The target is ATP synthase subunit delta from Acidobacteriota, or possibly one domain of it.

Target sequence: MSKFRAAPYIKALFEVAGNGGAADAMTDSLDRVAQALQEVPEFQRIMVSPLVLPEVKTRILDQVLDTLEITGPVRRFVFVVQSHYRLEHMDDIAAGFHSMVDRSLGRVHARVEVASALDQSAQHALVDALEKVLATVVVADFVETPELLGGFRVQVGSKLFDGSLAGQLNQLGRGAL

Starting minibinder sequence: NDSHTPGGRRMLRRMLRGFRALRRELKRMIRAVVARLEKDPNDTKDRILYIALKLHHENAIQMIREIEAELAQ

Modelled complex:
């Protein structure tokens, strides 16, 4: 069994874009295709079935991409992925493409869980603090998570910055200091 | 393999039963999605589902015809 490698597809699409800004503009279209495959399981099932002729798959994909209003380089890219029979991996391709775009633009995405909603001023202050600590541009997604009891928790890639009351109580209970 | 051998003809008959079952299932699913689209014509998920089911159903019909023609020889 050969292991799927998303990197060649991700690199190819980025090269077609030519720069991080142009690549960033492609992310919405790429996400819509990946979401359609996830949210309509019968569509994905049909596209991977060996019982469906390749030309029928092409017709299905053409009409679905019209419905999703996918045009230009992303449209051509999706057909390349289909021609390699790899549409089932579109979520991995989209996730990796987002990561490559972020690296190219010198930014990171942060998932910011907060115990209670922050106003815009507090959000900006938290982002500014994160940017200073990380020395990079931060794009933050704020999610209200009452289970934290207070404070916040920030995930950036594999790093976790846990400033929540729940996290501090858990550390004290765990080991003492 | 050769479609005119006894093994080849048995395989074609199994494929024919499979595609006929698939055609029936697809028709049921198409009726269900059409009913939903009559109530919400702009539901993107159901539009995508309809496209996929409709063209898959057309493929099954064509495969049935081709297999029936081969078995008639």
């Amino acid at each position: 069994m050969s292991k799927f490698r998303a990197a060649p597809y991700i690199k190819a699409l980025f090269e077609v874009a030519g720069n991080g800004g142009a690549a960033d503009a492609m992310t919405d279209s790429l996400d819509r295709v990946a979401q359609a495959l996830q949210e309509v399981p019968e569509f994905q099932r049909i596209m991977v079935s060996p019982l469906v002729l390749p030309e029928v798959k092409t017709r299905i994909l053409d009409q679905v991409l019209d419905t999703l209003e996918i045009t230009g380089p992303v449209r051509r890219f999706v057909f390349v992925v289909q021609s390699h029979y790899r549409l089932e991996h579109m979520d991995d391709i989209a996730a990796g493409f987002h990561s490559m775009v972020d690296r190219s633009l010198g930014r990171v995405h942060a998932r910011v869980e907060v115990a209670s909603a922050l106003d815009q001023s507090a959000q900006h202050a938290l982002v500014d603090a994160l940017e200073k600590v990380l020395a990079t541009v931060v794009v933050a997604d704020f999610v209200e998570t009452p289970e934290l009891l207070g404070g916040f928790r920030v995930q950036v890639g594999s790093k976790l910055f846990d400033g929540s009351l729940a996290g501090q109580l858990n550390q004290l209970g765990r080991g003492a200091l | 393999n050769d479609s005119h051998t006894p093994g080849g003809r048995r395989m074609l008959r199994r494929m024919l039963r499979g595609f006929r079952a698939l055609r029936r299932e697809l028709k049921r699913m198409i009726r269900a999605v059409v009913a939903r689209l009559e109530k919400d014509p702009n539901d993107t998920k159901d539009r995508i589902l309809y496209i996929a089911l409709k063209l898959h159903h057309e493929n099954a019909i064509q495969m049935i015809r081709e297999i029936e023609a081969e078995l008639a020889q």

All structures and binding effects described here are predicted by computation, and none has been measured.

## Round 1: L49K

Leu49, on the binder's second helix, rests against Val40 and Glu42 of the target. What happens when L49K puts a positive charge beside that glutamate?

Prediction: Binding is essentially unchanged, and the starting design remains the incumbent, the best design so far. Lys49 keeps the contact with Glu42 and adds a salt bridge to it, but leaves Val40. A salt bridge may be worth little here, since water competes for both charges.

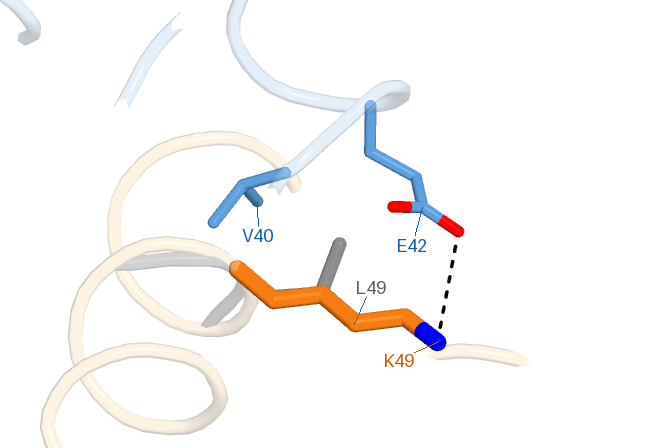
L49K beside target Val40 and Glu42, with the old side chain in gray, the new one in orange and target residues in blue. The close-ups each come from a single predicted structure, whose polar contacts are dashed; some don't hold up in repeat predictions, and the text doesn't count them.

## Round 2: I64E

The binder's Ile64, farther along the second helix, has no consistent contact with the target. Does it matter if I64E turns this hydrophobic residue into an acidic one?

Prediction: Binding is improved, and I64E joins the incumbent. Glu64 makes no lasting target contact either, but binder Asn59 gains a hydrogen bond to the backbone of target Leu53. The benefit may be indirect, through a small shift in how the helix sits.

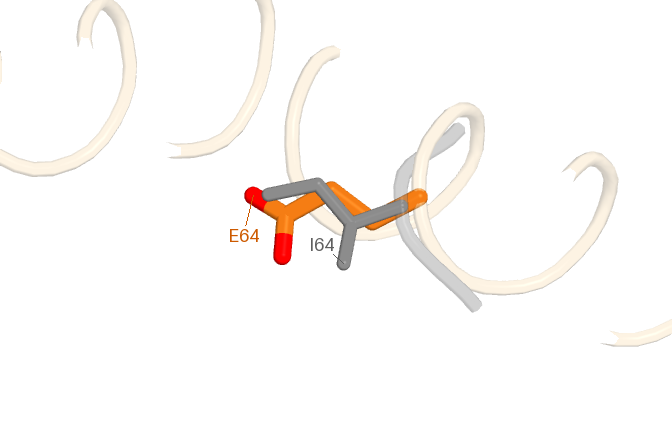
I64E, with no target residue near enough to be drawn.

## Round 3: R47N

Arg47, on the binder's second helix, lies against target Thr67. How does R47N, which brings a shorter, neutral side chain, fare?

Prediction: Binding is reduced, so Arg47 stays. Asn47 only grazes Thr67, which suggests that arginine's length is what lets it reach this part of the target helix.

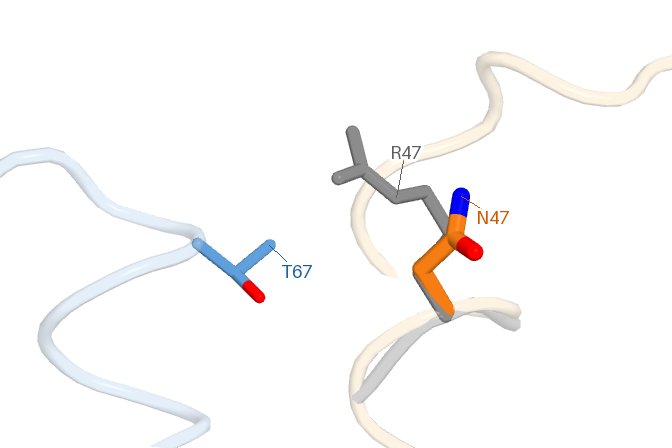
R47N next to target Thr67.

## Round 4: A52E

Ala52, also on the binder's second helix, sets its methyl group against target Phe43. What does A52E do by placing a larger, charged residue there?

Prediction: The substitution is expected to impair binding severely and is dropped. The variant has no reliably modelled position on the target, so its contacts are unknown. Glutamate probably crowds the site and forces a charge against a hydrophobic surface.

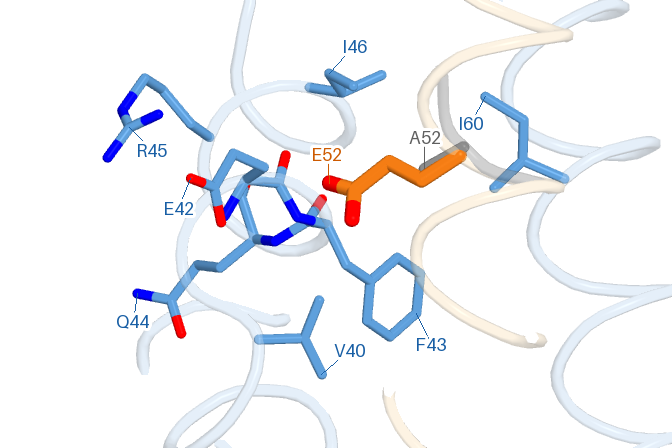
A52E laid onto the earlier design's pose, among target residues including Val40, Glu42, Phe43, Ile46 and Ile60.

## Round 5: L53V

The binder's neighboring Leu53 just brushes target Ile46. Does trimming it with L53V make a difference?

Prediction: Binding stays about the same, and the incumbent keeps leucine. Val53 has only glancing contact with target Glu42 and Ile46, so this position seems too peripheral for the change to count.

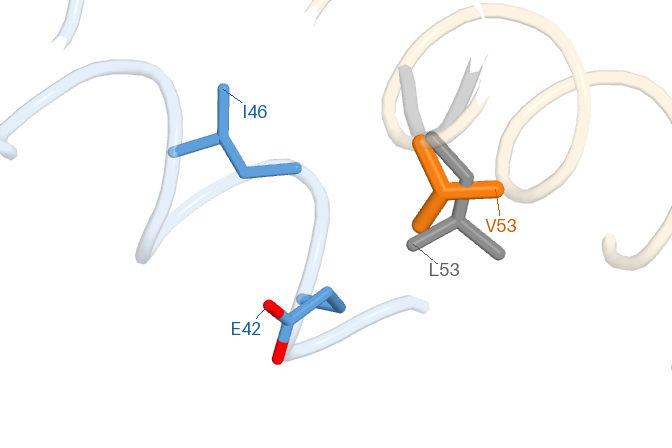
L53V near target Glu42 and Ile46.

## Round 6: L55F

Binder Leu55 leans on Arg59 and Ile60 in a target helix. What comes of offering them an aromatic ring through L55F?

Prediction: There is no clear change in binding, and the substitution is not kept. Phe55 holds both contacts and also reaches target Gln63, while binder Leu53 settles against target Glu42. Touching more of the target does not necessarily improve predicted binding.

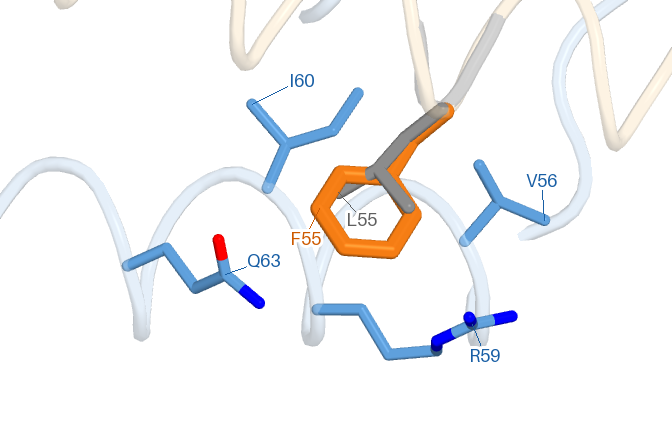
L55F with target Val56, Arg59, Ile60 and Gln63.

## Round 7: L49V

Binder Leu49 still spans target Val40 and Glu42. How does the site respond to L49V, which keeps the side chain hydrophobic but shortens it?

Prediction: Binding is reduced, and leucine remains. Val49 touches Glu42 but no longer Val40. Lysine gave up the same contact without penalty, so that loss is an incomplete explanation. Valine offers no salt bridge in exchange, and its branching next to the backbone may fit awkwardly here.

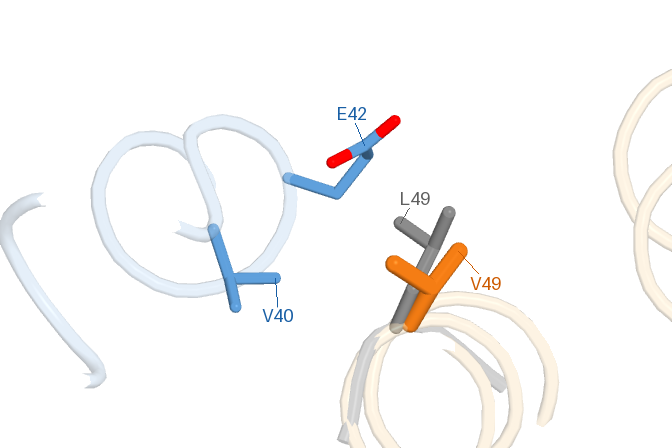
L49V beside target Val40 and Glu42.

## Round 8: F19I

Phe19, on the binder's first helix, touches Leu51 in a target loop. What follows when F19I replaces its ring with a smaller, branched side chain?

Prediction: Binding is about level with the incumbent, which keeps Phe19. Ile19 has no persistent target contact, and binder Asn59 loses its hydrogen bond to the backbone of target Leu53. Neither interaction looks essential, which casts doubt on that bond as the whole explanation for I64E.

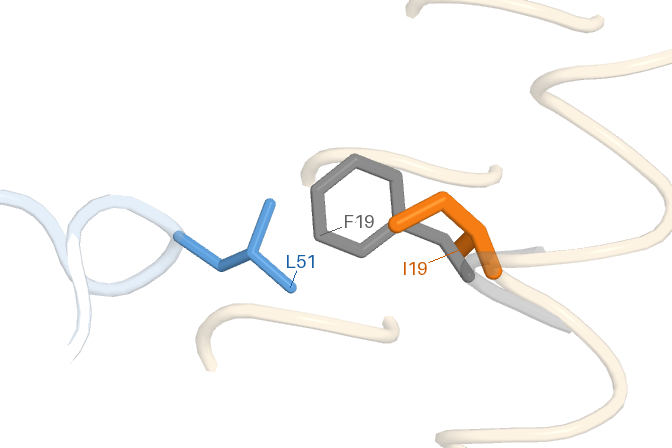
F19I near target Leu51.

## Round 9: K45M

Lys45, on the binder's second helix, lies along target Glu39 and Val40. What is the effect of K45M, which keeps a long side chain but removes the charge?

Prediction: K45M is expected to impair binding and is set aside. Met45 retains those contacts and adds target Gln35 and Ala36, but binder Ile51 loses touch with target Ile60. The cost may come from that lost hydrophobic contact, or from removing a positive charge near the acidic Glu39.

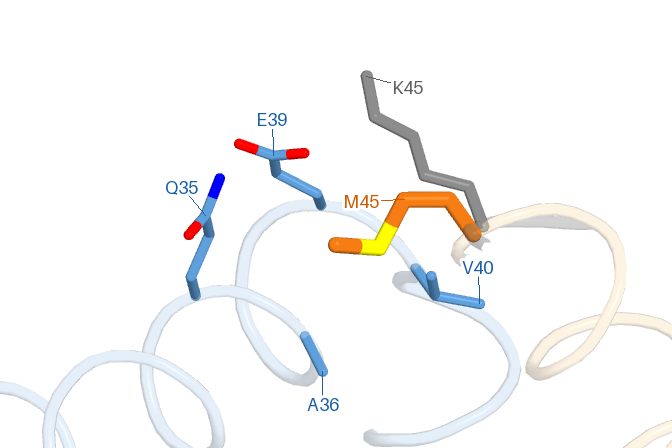
K45M with target Gln35, Ala36, Glu39 and Val40.

## Round 10: N59Q

Binder Asn59 hydrogen-bonds to the backbone of Leu51 and Leu53 in the target loop, and touches target Val52 and Val56. What if N59Q carries the same amide on a side chain one carbon longer?

Prediction: Binding is improved, making I64E/N59Q the incumbent. Gln59 preserves the hydrogen bonds and the valine contacts, and now also nestles against target Leu53. The extra length probably lets it fit the loop more closely while its amide still meets the backbone.

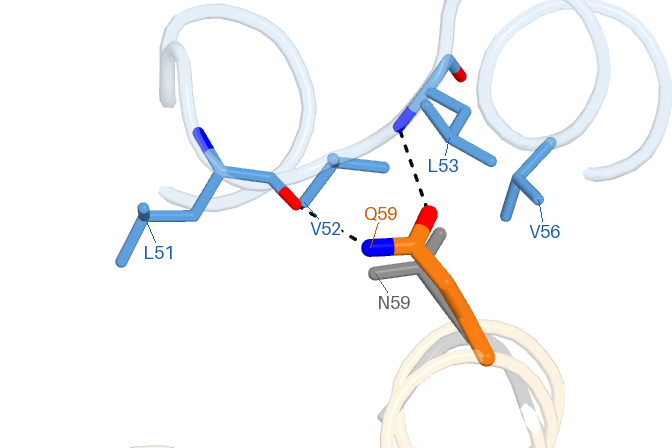
N59Q among target Leu51, Val52, Leu53 and Val56.

## Round 11: L49G

Binder Leu49 continues to contact target Val40 and Glu42. What happens when L49G removes its side chain altogether?

Prediction: Binding is roughly unchanged, and the incumbent stands. Gly49 scarcely reaches Val40. Elsewhere, binder Leu53 picks up contact with Glu42 and binder Ala52 loses contact with target Phe43. The leucine appears dispensable, perhaps because its neighbor partly covers for it. Since glycine is a poorer helix former than valine, helix preference alone cannot explain the L49V result.

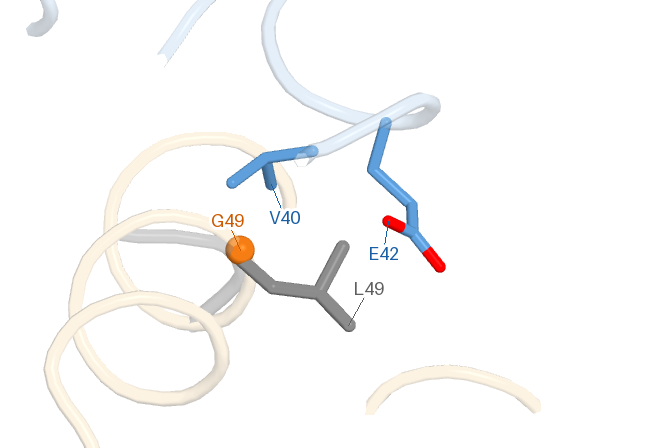
L49G beside target Val40 and Glu42.

## Round 12: L49Y

L49Y goes the other way in size. How does a large aromatic residue fare where binder Leu49 meets target Val40 and Glu42?

Prediction: Binding is sharply reduced, so Leu49 stays. Tyr49 contacts Glu42 but not Val40, and binder Arg47 comes away from target Thr67. With lysine and glycine tolerated, the likely problem is shape: a rigid ring may push the helix out of place, whereas a flexible or absent side chain need not.

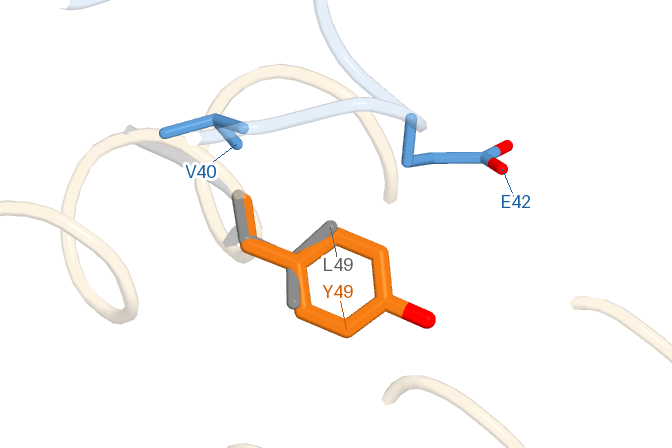
L49Y beside target Val40 and Glu42.

## Round 13: I48F

Binder Ile48 sits in a hydrophobic patch formed by target Val40, Phe43, Val64 and Leu68. What does I48F do by bringing more hydrophobic bulk?

Prediction: A large loss of binding is expected, and the substitution is discarded. No dependable bound arrangement emerges from which to read new contacts. The ring is plausibly too big or too flat for the space that isoleucine fills.

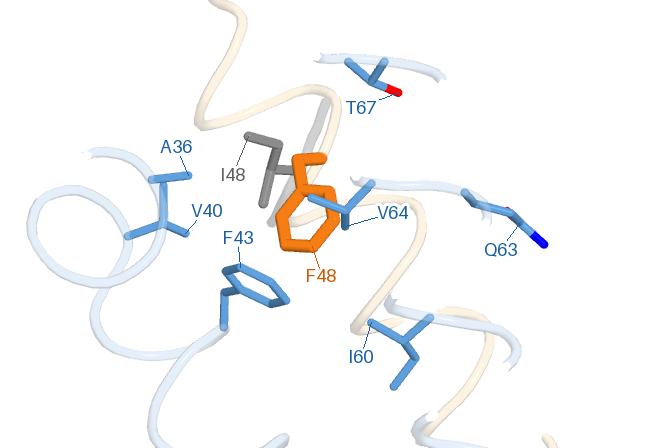
I48F laid onto the earlier design's pose, among target residues including Val40, Phe43, Ile60 and Val64.

## Round 14: I48L

I48L keeps the size of binder Ile48 and changes only its branching. How does the same patch of target Val40, Phe43, Val64 and Leu68 receive it?

Prediction: Binding is again greatly reduced, and Ile48 is retained. This variant cannot be placed on the target with any certainty either. Together with I48F, it suggests that the patch needs isoleucine's particular shape, and that being hydrophobic is not enough.

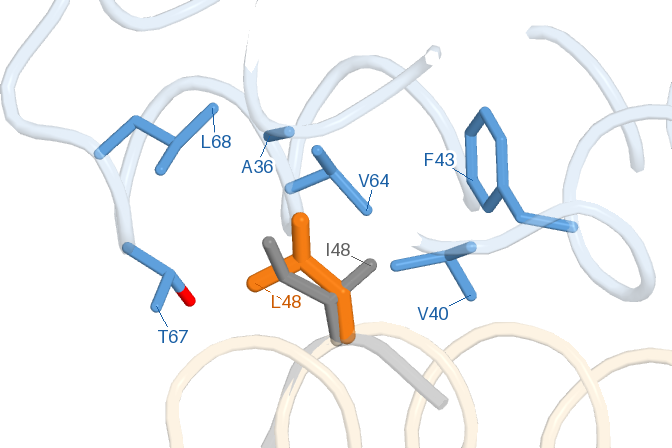
I48L with target Ala36, Val40, Phe43, Val64, Thr67 and Leu68.

## Round 15: H56Y

His56, on the binder's second helix, touches Ile46 in a target helix and Val52 in the loop that follows. What changes when H56Y exchanges its ring for a larger one?

Prediction: Binding is greatly improved, and the incumbent becomes I64E/N59Q/H56Y. Tyr56 has the same partners as histidine, so the contacts alone do not explain the gain. A broader, less polar ring probably covers these hydrophobic side chains better.

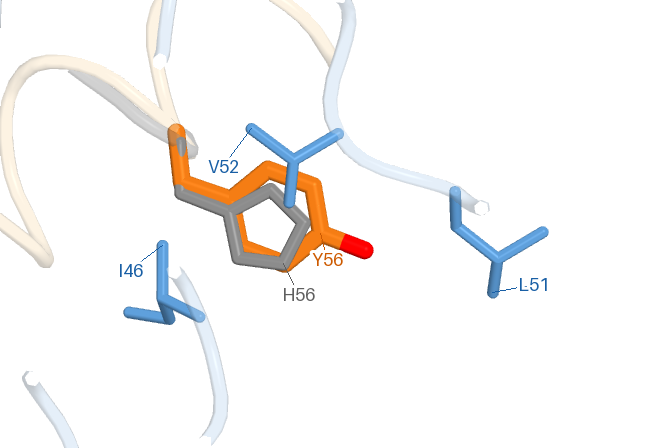
H56Y with target Ile46, Leu51 and Val52.

## Round 16: E58D

Binder Glu58 forms a salt bridge with target Arg59. Does it matter if E58D holds the negative charge closer to the binder's backbone?

Prediction: Binding is effectively unchanged, and Glu58 remains. Asp58 has no stable contact with the target, presumably because it is too short. The salt bridge therefore seems to contribute little, as is common for charge pairs exposed to water.

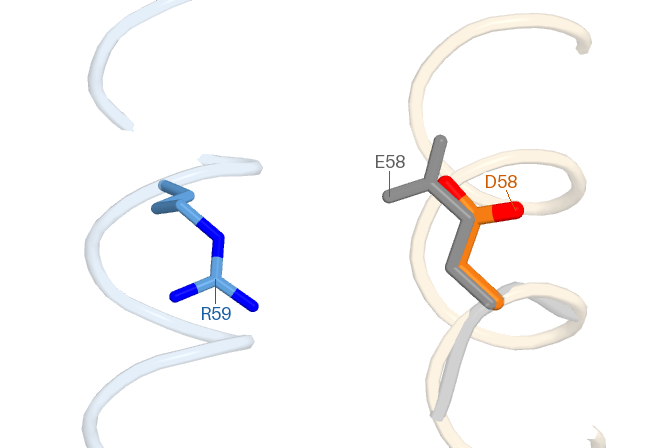
E58D near target Arg59.

## Round 17: Q59P

Binder Gln59 hydrogen-bonds to the backbone of target Leu51 and Leu53, and lies against target Val52, Leu53 and Val56. What does Q59P do to this arrangement?

Prediction: Proline is expected to impair binding heavily, so glutamine stays. Pro59 keeps only the Val56 contact and has no side-chain amide to bond with the loop. It also lacks the backbone NH that a helix relies on, so distortion of the binder may add to the damage.

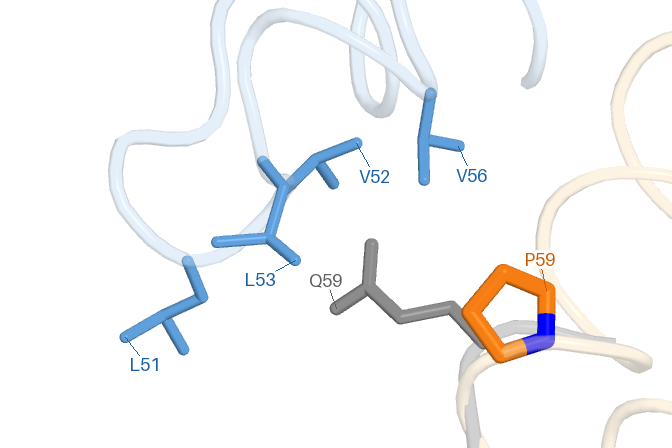
Q59P among target Leu51, Val52, Leu53 and Val56.

## Round 18: L55E

Binder Leu55 rests on target Arg59 and Ile60. What results when L55E places a negative charge beside that arginine?

Prediction: Binding is much the same, and the incumbent keeps Leu55. Glu55 maintains both contacts, forms a salt bridge with Arg59 and hydrogen-bonds to target Gln63. Binder Glu58 meanwhile loses its own bridge to Arg59, so the substitution may largely trade one charge pair for another.

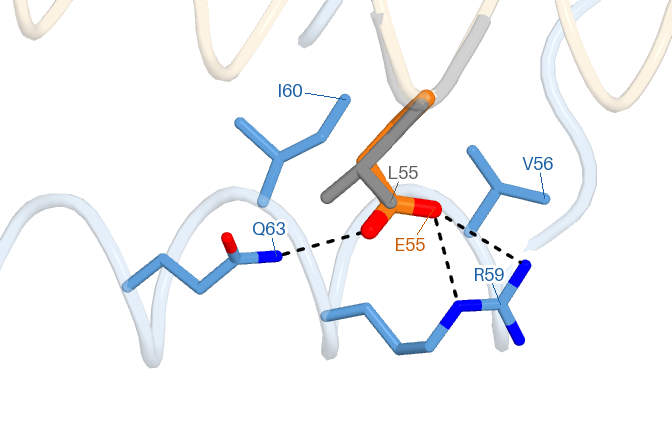
L55E with target Val56, Arg59, Ile60 and Gln63.

## What the predictions favor

The best design overall is H56Y/N59Q/I64E. Its predicted binding is greatly improved over the starting design, and its interface is modelled with confidence.

Final sequence: NDSHTPGGRRMLRRMLRGFRALRRELKRMIRAVVARLEKDPNDTKDRILYIALKLYHEQAIQMEREIEAELAQ

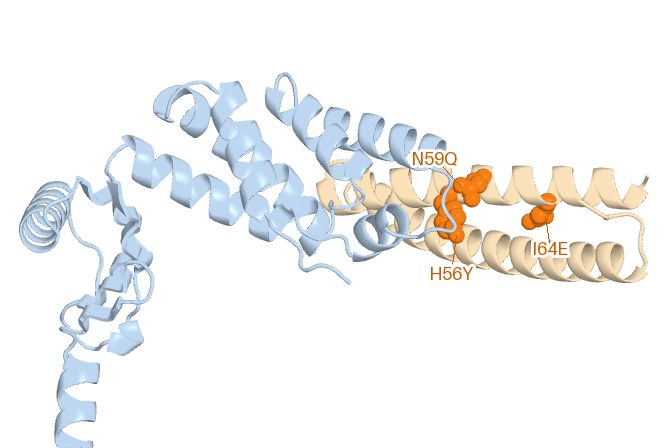
The whole final complex, with the target in pale blue, the binder in pale orange and the side chains changed by H56Y/N59Q/I64E as orange spheres.

The binder's second helix carries most of the interface. The predictions favor isoleucine at position 48, fitted against target Val40, Phe43, Val64 and Leu68, and a small alanine at position 52 beside Phe43. They strongly prefer tyrosine to histidine at position 56, over target Ile46 and Val52. At position 59 they favor an amide that bonds to the target loop's backbone, with glutamine ahead of asparagine. Binder Met29 and Ile51 also contact the target but are untested.

Around this core, the predictions favor the long, positively charged Lys45 and Arg47 on the binder, and glutamate over isoleucine at binder position 64, away from direct contact. Binder positions 19, 53, 55 and 58 tolerate the substitutions tried, and new salt bridges from positions 49 and 55 bring no clear gain.

The binder changes to avoid, because they reduce predicted binding most, are leucine or phenylalanine at position 48, glutamate at 52, proline at 59 and tyrosine at 49. Valine at 49, methionine at 45 and asparagine at 47 carry smaller but still plain predicted costs.